A minibinder against a DUF7667 family protein

The starting design is an 81-residue minibinder that lays two helices, and the loop between them, against a largely helical surface of its target, a DUF7667 family protein from Brevibacillus borstelensis. Nothing here is measured: every structure and every outcome is a prediction.

Target sequence: MPVVENRLLELVGFMLKRQLTHDEWRELKHCHTALVNKQWKLNCLLTMSQLAHISEDVEWQHDICREIDKLTLY

Starting design: NPFSGFSREQLLSMLEIVAKALRKSGGKISDEKILEALKPQLEFIAKMYGMSEEEIEEQEDEALKLIKKARKEVKKQKAAQ

Computed backbone of the complex, before any changes:
């Protein structure tokens, strides 16, 4: 989802020119948390993919690919 | 001694992943292989919180304990059926 990434870039751009407001700091924290959570979910799916491969469970591998596609929406 | 750097939700998700893998493999995946598969999650937290080498080793030791606990619970649940 590019909305969070775009807002983060905008807030960082403001920081290069001035101090952020309290509300802008809160928004930056929320954007950072959202991106951390997304990356954590992707890392969990990578772990599951390795374990599904070791287990030779093709149905589980397929489910993981579908979840990865959902998180990497263009 | 608590896992500083992991949220409660993150720890629960790791436990769920490990337990699922053990159930699907019939317990055949080794603890070391499971720990290796968890490394992206552990390294992500270590990077985000700037953990020292000593803290990373402690984190890995605790992760191994969690894997052993999950294996015991999965074995207990299977025996109850």
């Amino acid at each position: 989802m590019p909305v969070v990434e775009n807002r983060l870039l905008e807030l960082v751009g403001f920081m290069l020119k001035r101090q952020l407001t309290h509300d802008e700091w809160r928004e930056l924290k929320h954007c950072h948390t959202a991106l951390v959570n997304k990356q954590w979910k992707l890392n969990c799916l990578l772990t599951m993919s390795q374990l599904a491969h070791i287990s030779e469970d093709v149905e589980w591998q397929h489910d993981i690919c579908r979840e990865i596609d959902k998180l990497t929406l263009y | 001694n608590p896992f500083s750097g992991f949220s409660r939700e993150q720890l629960l998700s790791m436990l769920e992943i490990v337990a699922k893998a053990l159930r699907k493999s019939g317990g055949k995946i080794s603890d070391e292989k499971i720990l290796e598969a968890l490394k992206p999650q552990l390294e992500f937290i270590a990077k985000m919180y700037g953990m020292s080498e000593e803290e990373i080793e402690e984190q890995e030791d605790e992760a191994l304990k969690l894997i052993k606990k999950a294996r015991k619970e999965v074995k207990k649940q299977k025996a109850a059926q």

At one end of the interface, binder residues F6, Q10, M14, Q41, F44 and I45 surround target W40, and binder S13 hydrogen-bonds to it. In the middle, binder I17 rests on target C44 and M48, while binder Q41 and the backbone of A37 hydrogen-bond to target T47. At the other end, binder K20, A21 and K24 meet target W60, and binder I29 and K33 cover target I54. Each variant is made from the best design so far, the parent, and compared with it. Edits always name binder residues.

Assessed with F6I, the binder is predicted to underperform the parent. Phenylalanine and isoleucine both reach target W40 from this loop position, so the contacts do not explain the loss.

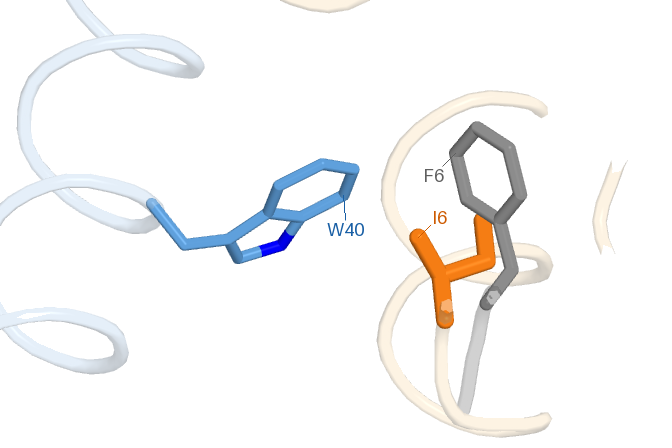
F6I beside target W40, with the old side chain in gray, the new one in orange and the target in blue. Here and below, any dashes link polar atoms that lie close in one sampled model; the text follows the consensus of the predictions, so the two can differ.

Should L38I be made, recognition of the target is expected to deteriorate. Either side chain, on helix 2, only grazes target T47. Isoleucine branches next to the backbone and generally suits helices less well than leucine, so the cost may lie within the binder.

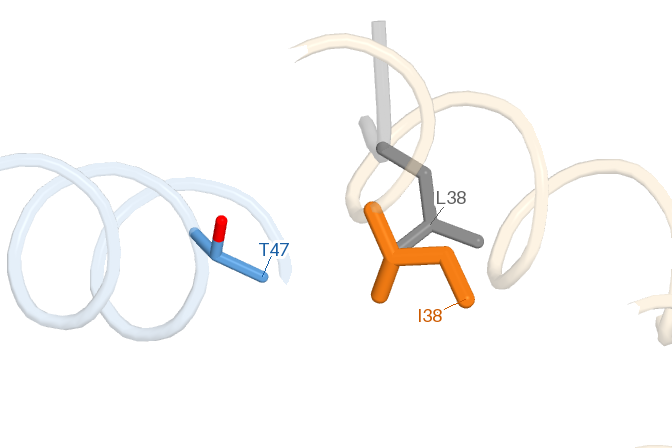
L38I with target T47.

When K20W is applied, predicted contact with the target weakens. The lysine on helix 1 lies against target W60, whereas the tryptophan variant cannot be placed reliably on the target. A rigid double ring may be too bulky for a spot that a flexible chain fits, but there are no dependable new contacts to check this against.

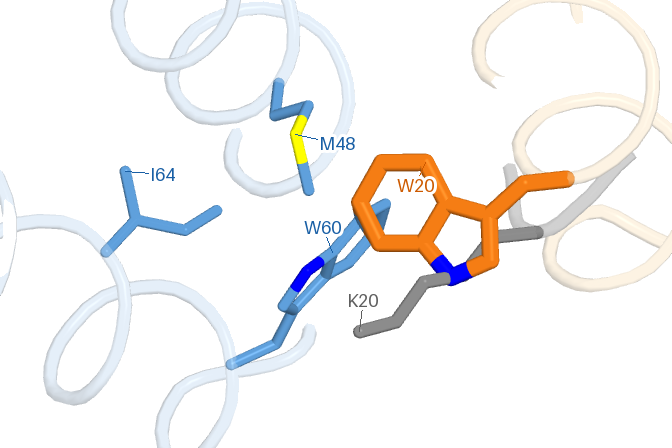
K20W with target M48, W60 and I64.

Here the binder carries F6M, which falls below the parent in modelled binding. The ring that touches target W40 becomes a flexible chain, and no trustworthy bound arrangement emerges. As with isoleucine, simply keeping this position hydrophobic does not suffice.

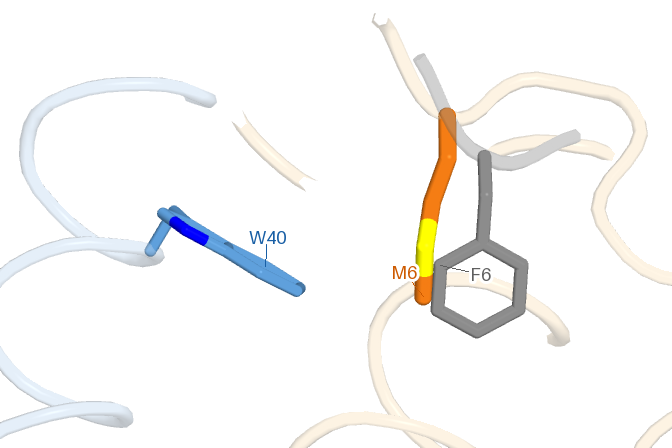
F6M with target W40.

Assessed with Q10F, the binder is predicted to do worse than the parent. On helix 1, the phenylalanine keeps glutamine's contact with target W40 and adds target V36. Elsewhere, however, binder K24 loses its salt bridge to target D57, and binder I29 and A37 part from target I54 and Q50, respectively. The larger side chain may gain local packing by shifting the rest of the binder.

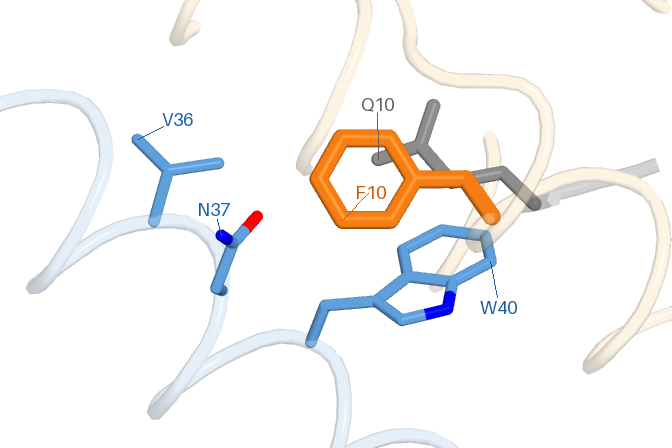
Q10F with target V36, N37 and W40.

Should K24R be made, recognition of the target is predicted to improve. Lysine here on helix 1 leans on target W60 and pairs with target D57, in a loop. Arginine keeps both interactions and also forms a salt bridge with target E59. Its broad, flat guanidinium group plausibly suits a site where acidic side chains sit beside an aromatic ring. K24R is carried forward in the new parent.

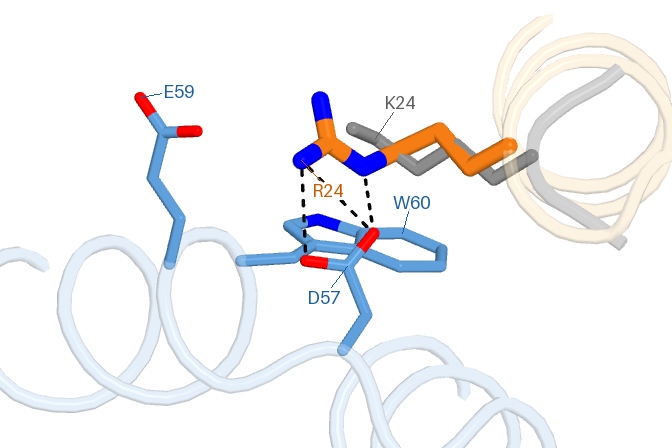
K24R with target D57, E59 and W60.

When Q41V is applied, predicted contact with the target strengthens. Valine on helix 2 meets the same target residues as the parent's glutamine: W40, N43 and C44. A compact nonpolar side chain may fit better beside the tryptophan and cysteine than a polar amide, which is costly to shield from water. The gain comes even though binder S13 loses its hydrogen bond to target W40 and binder I29 leaves target L51. The parent is now K24R+Q41V.

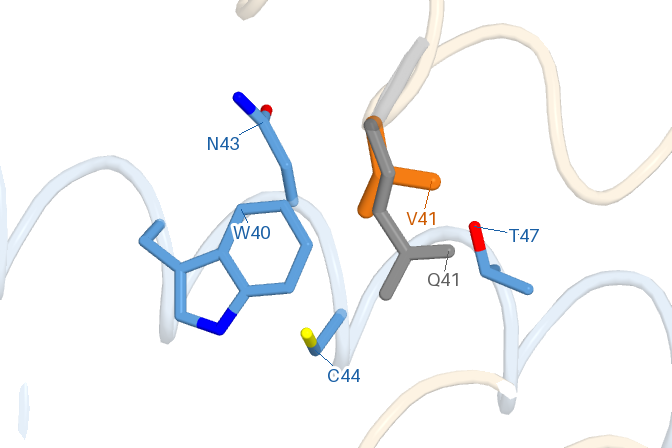
Q41V with target W40, N43, C44 and T47.

Here the binder carries K33E, which roughly matches the parent in predicted binding. Both residues lie against target I54 from helix 2, and binder I29 regains target L51. Since reversing the charge matters little, the contact probably relies on the side chain's hydrocarbon stem. A tie leaves the parent as it is.

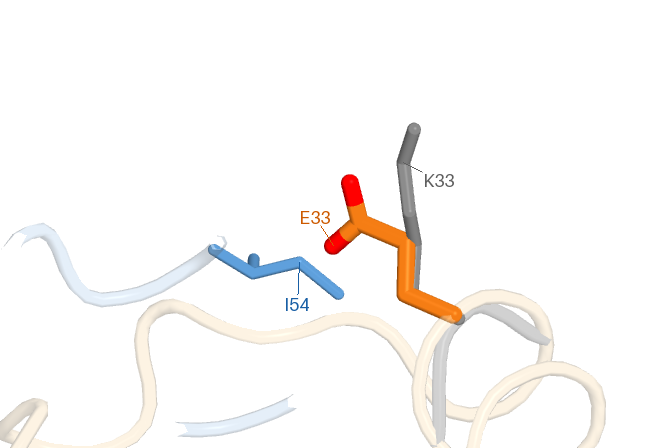
K33E with target I54.

Assessed on this newer parent, L38I is again predicted to underperform. Isoleucine now settles against target T47, which leucine only brushes, but binder P40 loses its contacts with target N43 and L46. This too could reflect the branched side chain disturbing how helix 2 sits.

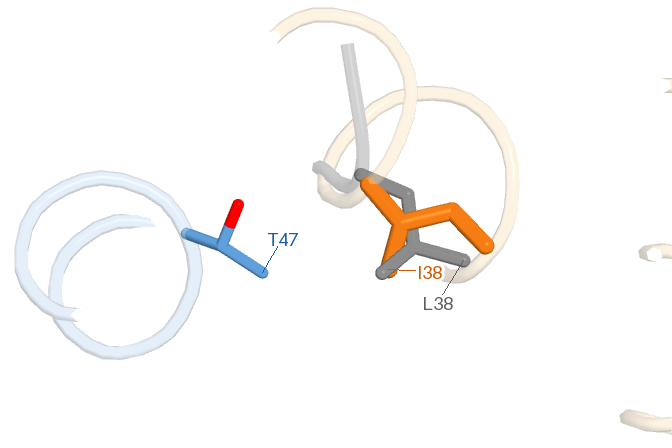
L38I beside target T47.

Should E9Q be made, recognition is expected to continue essentially unaltered. Neither glutamate nor glutamine at this helix 1 position makes lasting contact with the target, which probably explains why removing the charge has little effect.

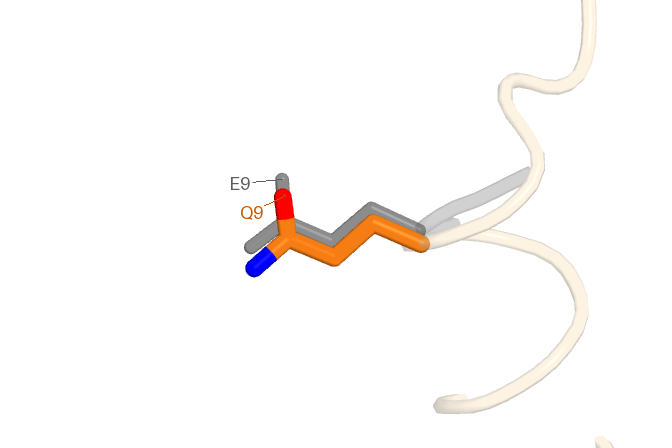
E9Q, with no target residue near enough to draw.

When M48Q is applied, predicted binding stays about the same. The binder's methionine on helix 2 skims target H32 and V36, and glutamine skims only V36, so a polar group seems acceptable at this edge. Binder F6 and M14 also come away from target W40, with no evident net cost.

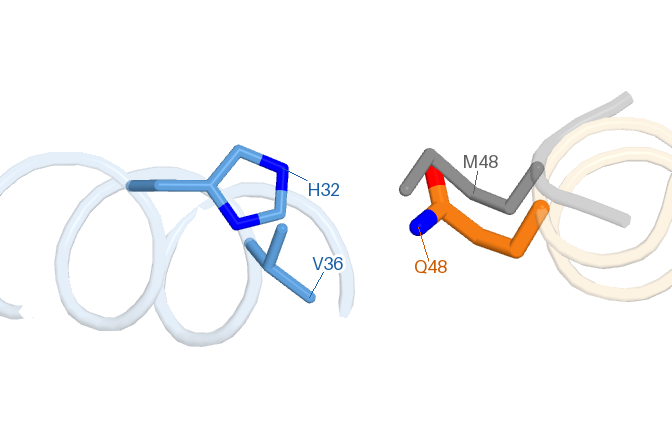
Binder edit M48Q with target H32 and V36.

Here the binder carries K47A, which is level with the parent in modelled binding. Neither the long, charged lysine nor the small alanine engages the target consistently from this spot on helix 2, so there appears to be little to lose.

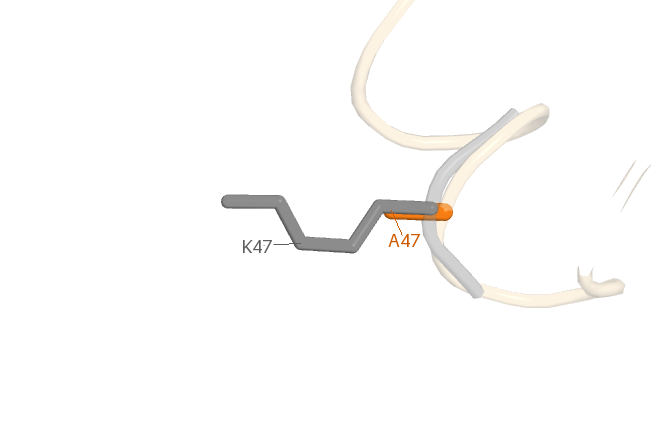
K47A, with no target residue near enough to draw.

Assessed with A37S, the binder is predicted to perform like the parent. The hydrogen bond from this helix 2 residue to target T47 uses the binder's backbone and survives the edit. Serine also stays against target L51 but gives up target Q50. It is probably small enough to preserve the close approach of the helices.

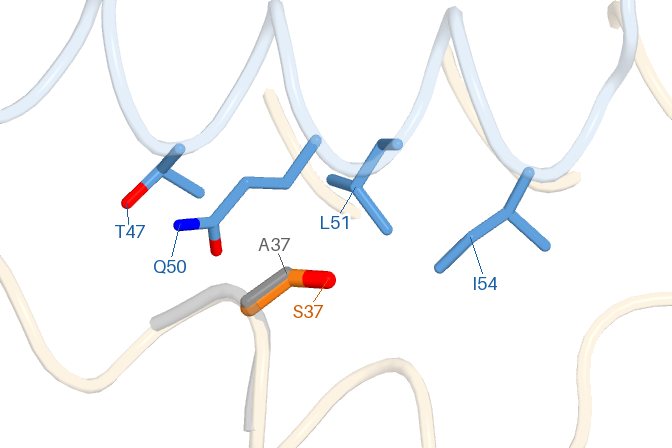
A37S with target T47, Q50, L51 and I54.

Should I17T be made, recognition is predicted to deteriorate sharply. Isoleucine on helix 1 covers target C44 and M48, while threonine sits against target T47 and M48. Binder A21, I29 and A37 lose touch with target W60, I54 and Q50, respectively. A new backbone hydrogen bond between binder Q10 and target W40 does not compensate, nor does the return of binder I29 to target L51. The likely cause is a smaller, polar side chain in the hydrophobic center of the interface.

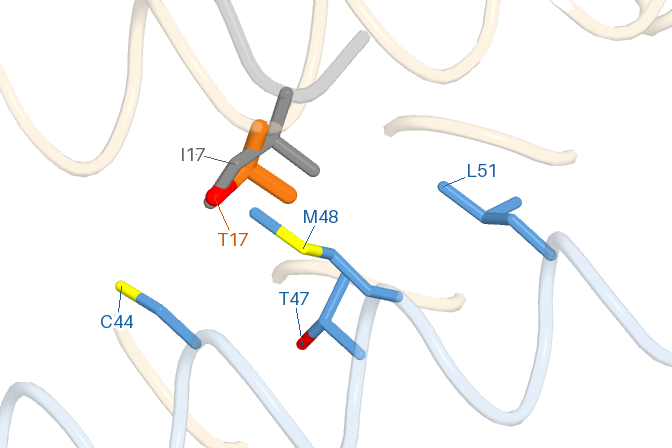
I17T with target C44, T47, M48 and L51.

When S25D is applied, predicted binding persists much as before. Serine on helix 1 only just reaches target S55, whereas aspartate rests against it and forms a hydrogen bond. The new bond may merely replace one with water, a reminder that an added contact need not bring a gain. The edit is not kept.

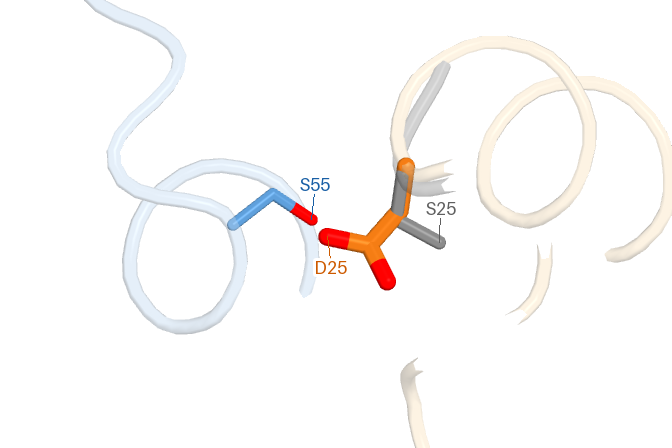
S25D with target S55.

Here the binder carries R24E, which falls far below the parent in predicted binding. Glutamate still touches target W60, but it puts a negative charge beside target D57, where arginine makes a salt bridge. Binder M14 and A21 also separate from target W40 and W60, respectively. Repulsion is the natural inference, and it fits both lysine and arginine being workable here.

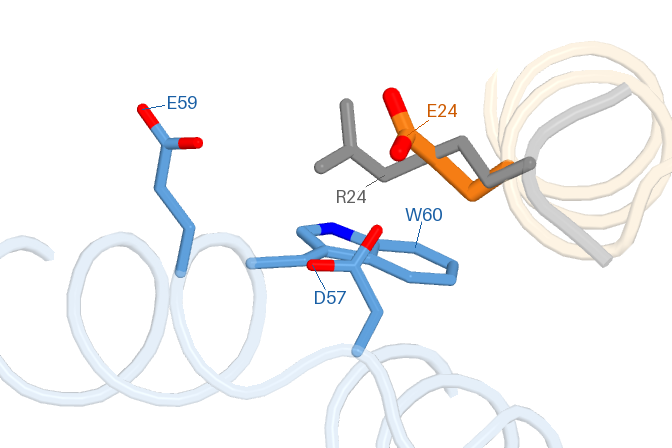
R24E with target D57, E59 and W60.

Assessed with F6Q, the binder is predicted to perform about as well as the parent, which stays in place. Glutamine gives up the loop's steady contact with target W40, so the phenylalanine ring appears dispensable in this parent. F6I and F6M fare worse, but they are made from the starting design, and the contacts do not reveal whether the parent or the side chain accounts for the difference.

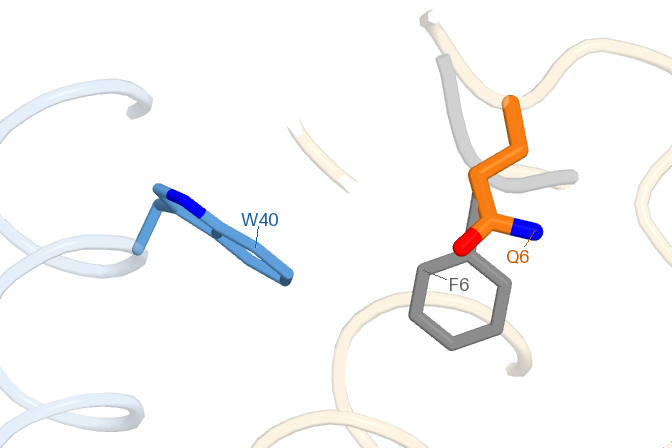
F6Q with target W40.

The best design overall is K24R+Q41V. It is predicted to bind far better than the starting design, and its interface is modelled with confidence.

Final design: NPFSGFSREQLLSMLEIVAKALRRSGGKISDEKILEALKPVLEFIAKMYGMSEEEIEEQEDEALKLIKKARKEVKKQKAAQ

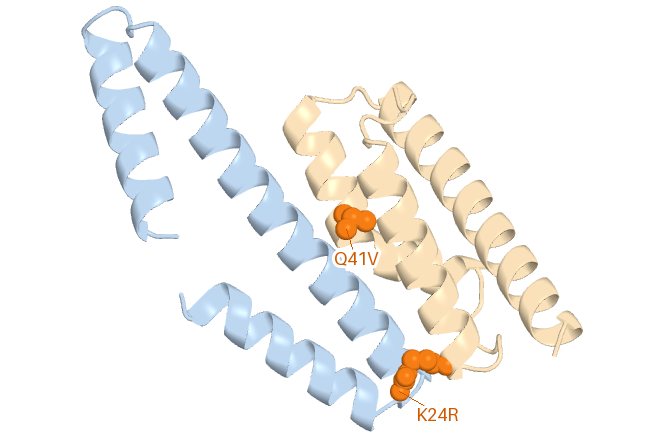
The final complex, with the target in pale blue, the binder in pale orange, and the K24R and Q41V side chains as orange spheres.

The predictions favor a binder that covers the target's hydrophobic stretch from W40 to W60 and brings a positive charge to target D57. The clearest preferences are at binder positions 17, 24 and 41. Position 17 favors a hydrophobic side chain, isoleucine, over target C44 and M48. Position 24 favors arginine beside target D57 and W60, although its bridge to target E59 does not persist in the final model. Position 41 favors nonpolar valine over glutamine beside target W40 and C44. Around these, a small residue at binder position 37 keeps a backbone hydrogen bond to target T47, and binder M14, F44 and I45 help enclose target W40, though no variant tests those three.

Above all, the predictions argue against a negative charge at binder position 24 and a small polar residue at 17. They also disfavor the bulky aromatics tried at 10 and 20, isoleucine at 38 and, in the starting design, isoleucine or methionine at 6. Binder positions 9, 25, 33, 47 and 48 tolerate the edits tried, with no predicted gain.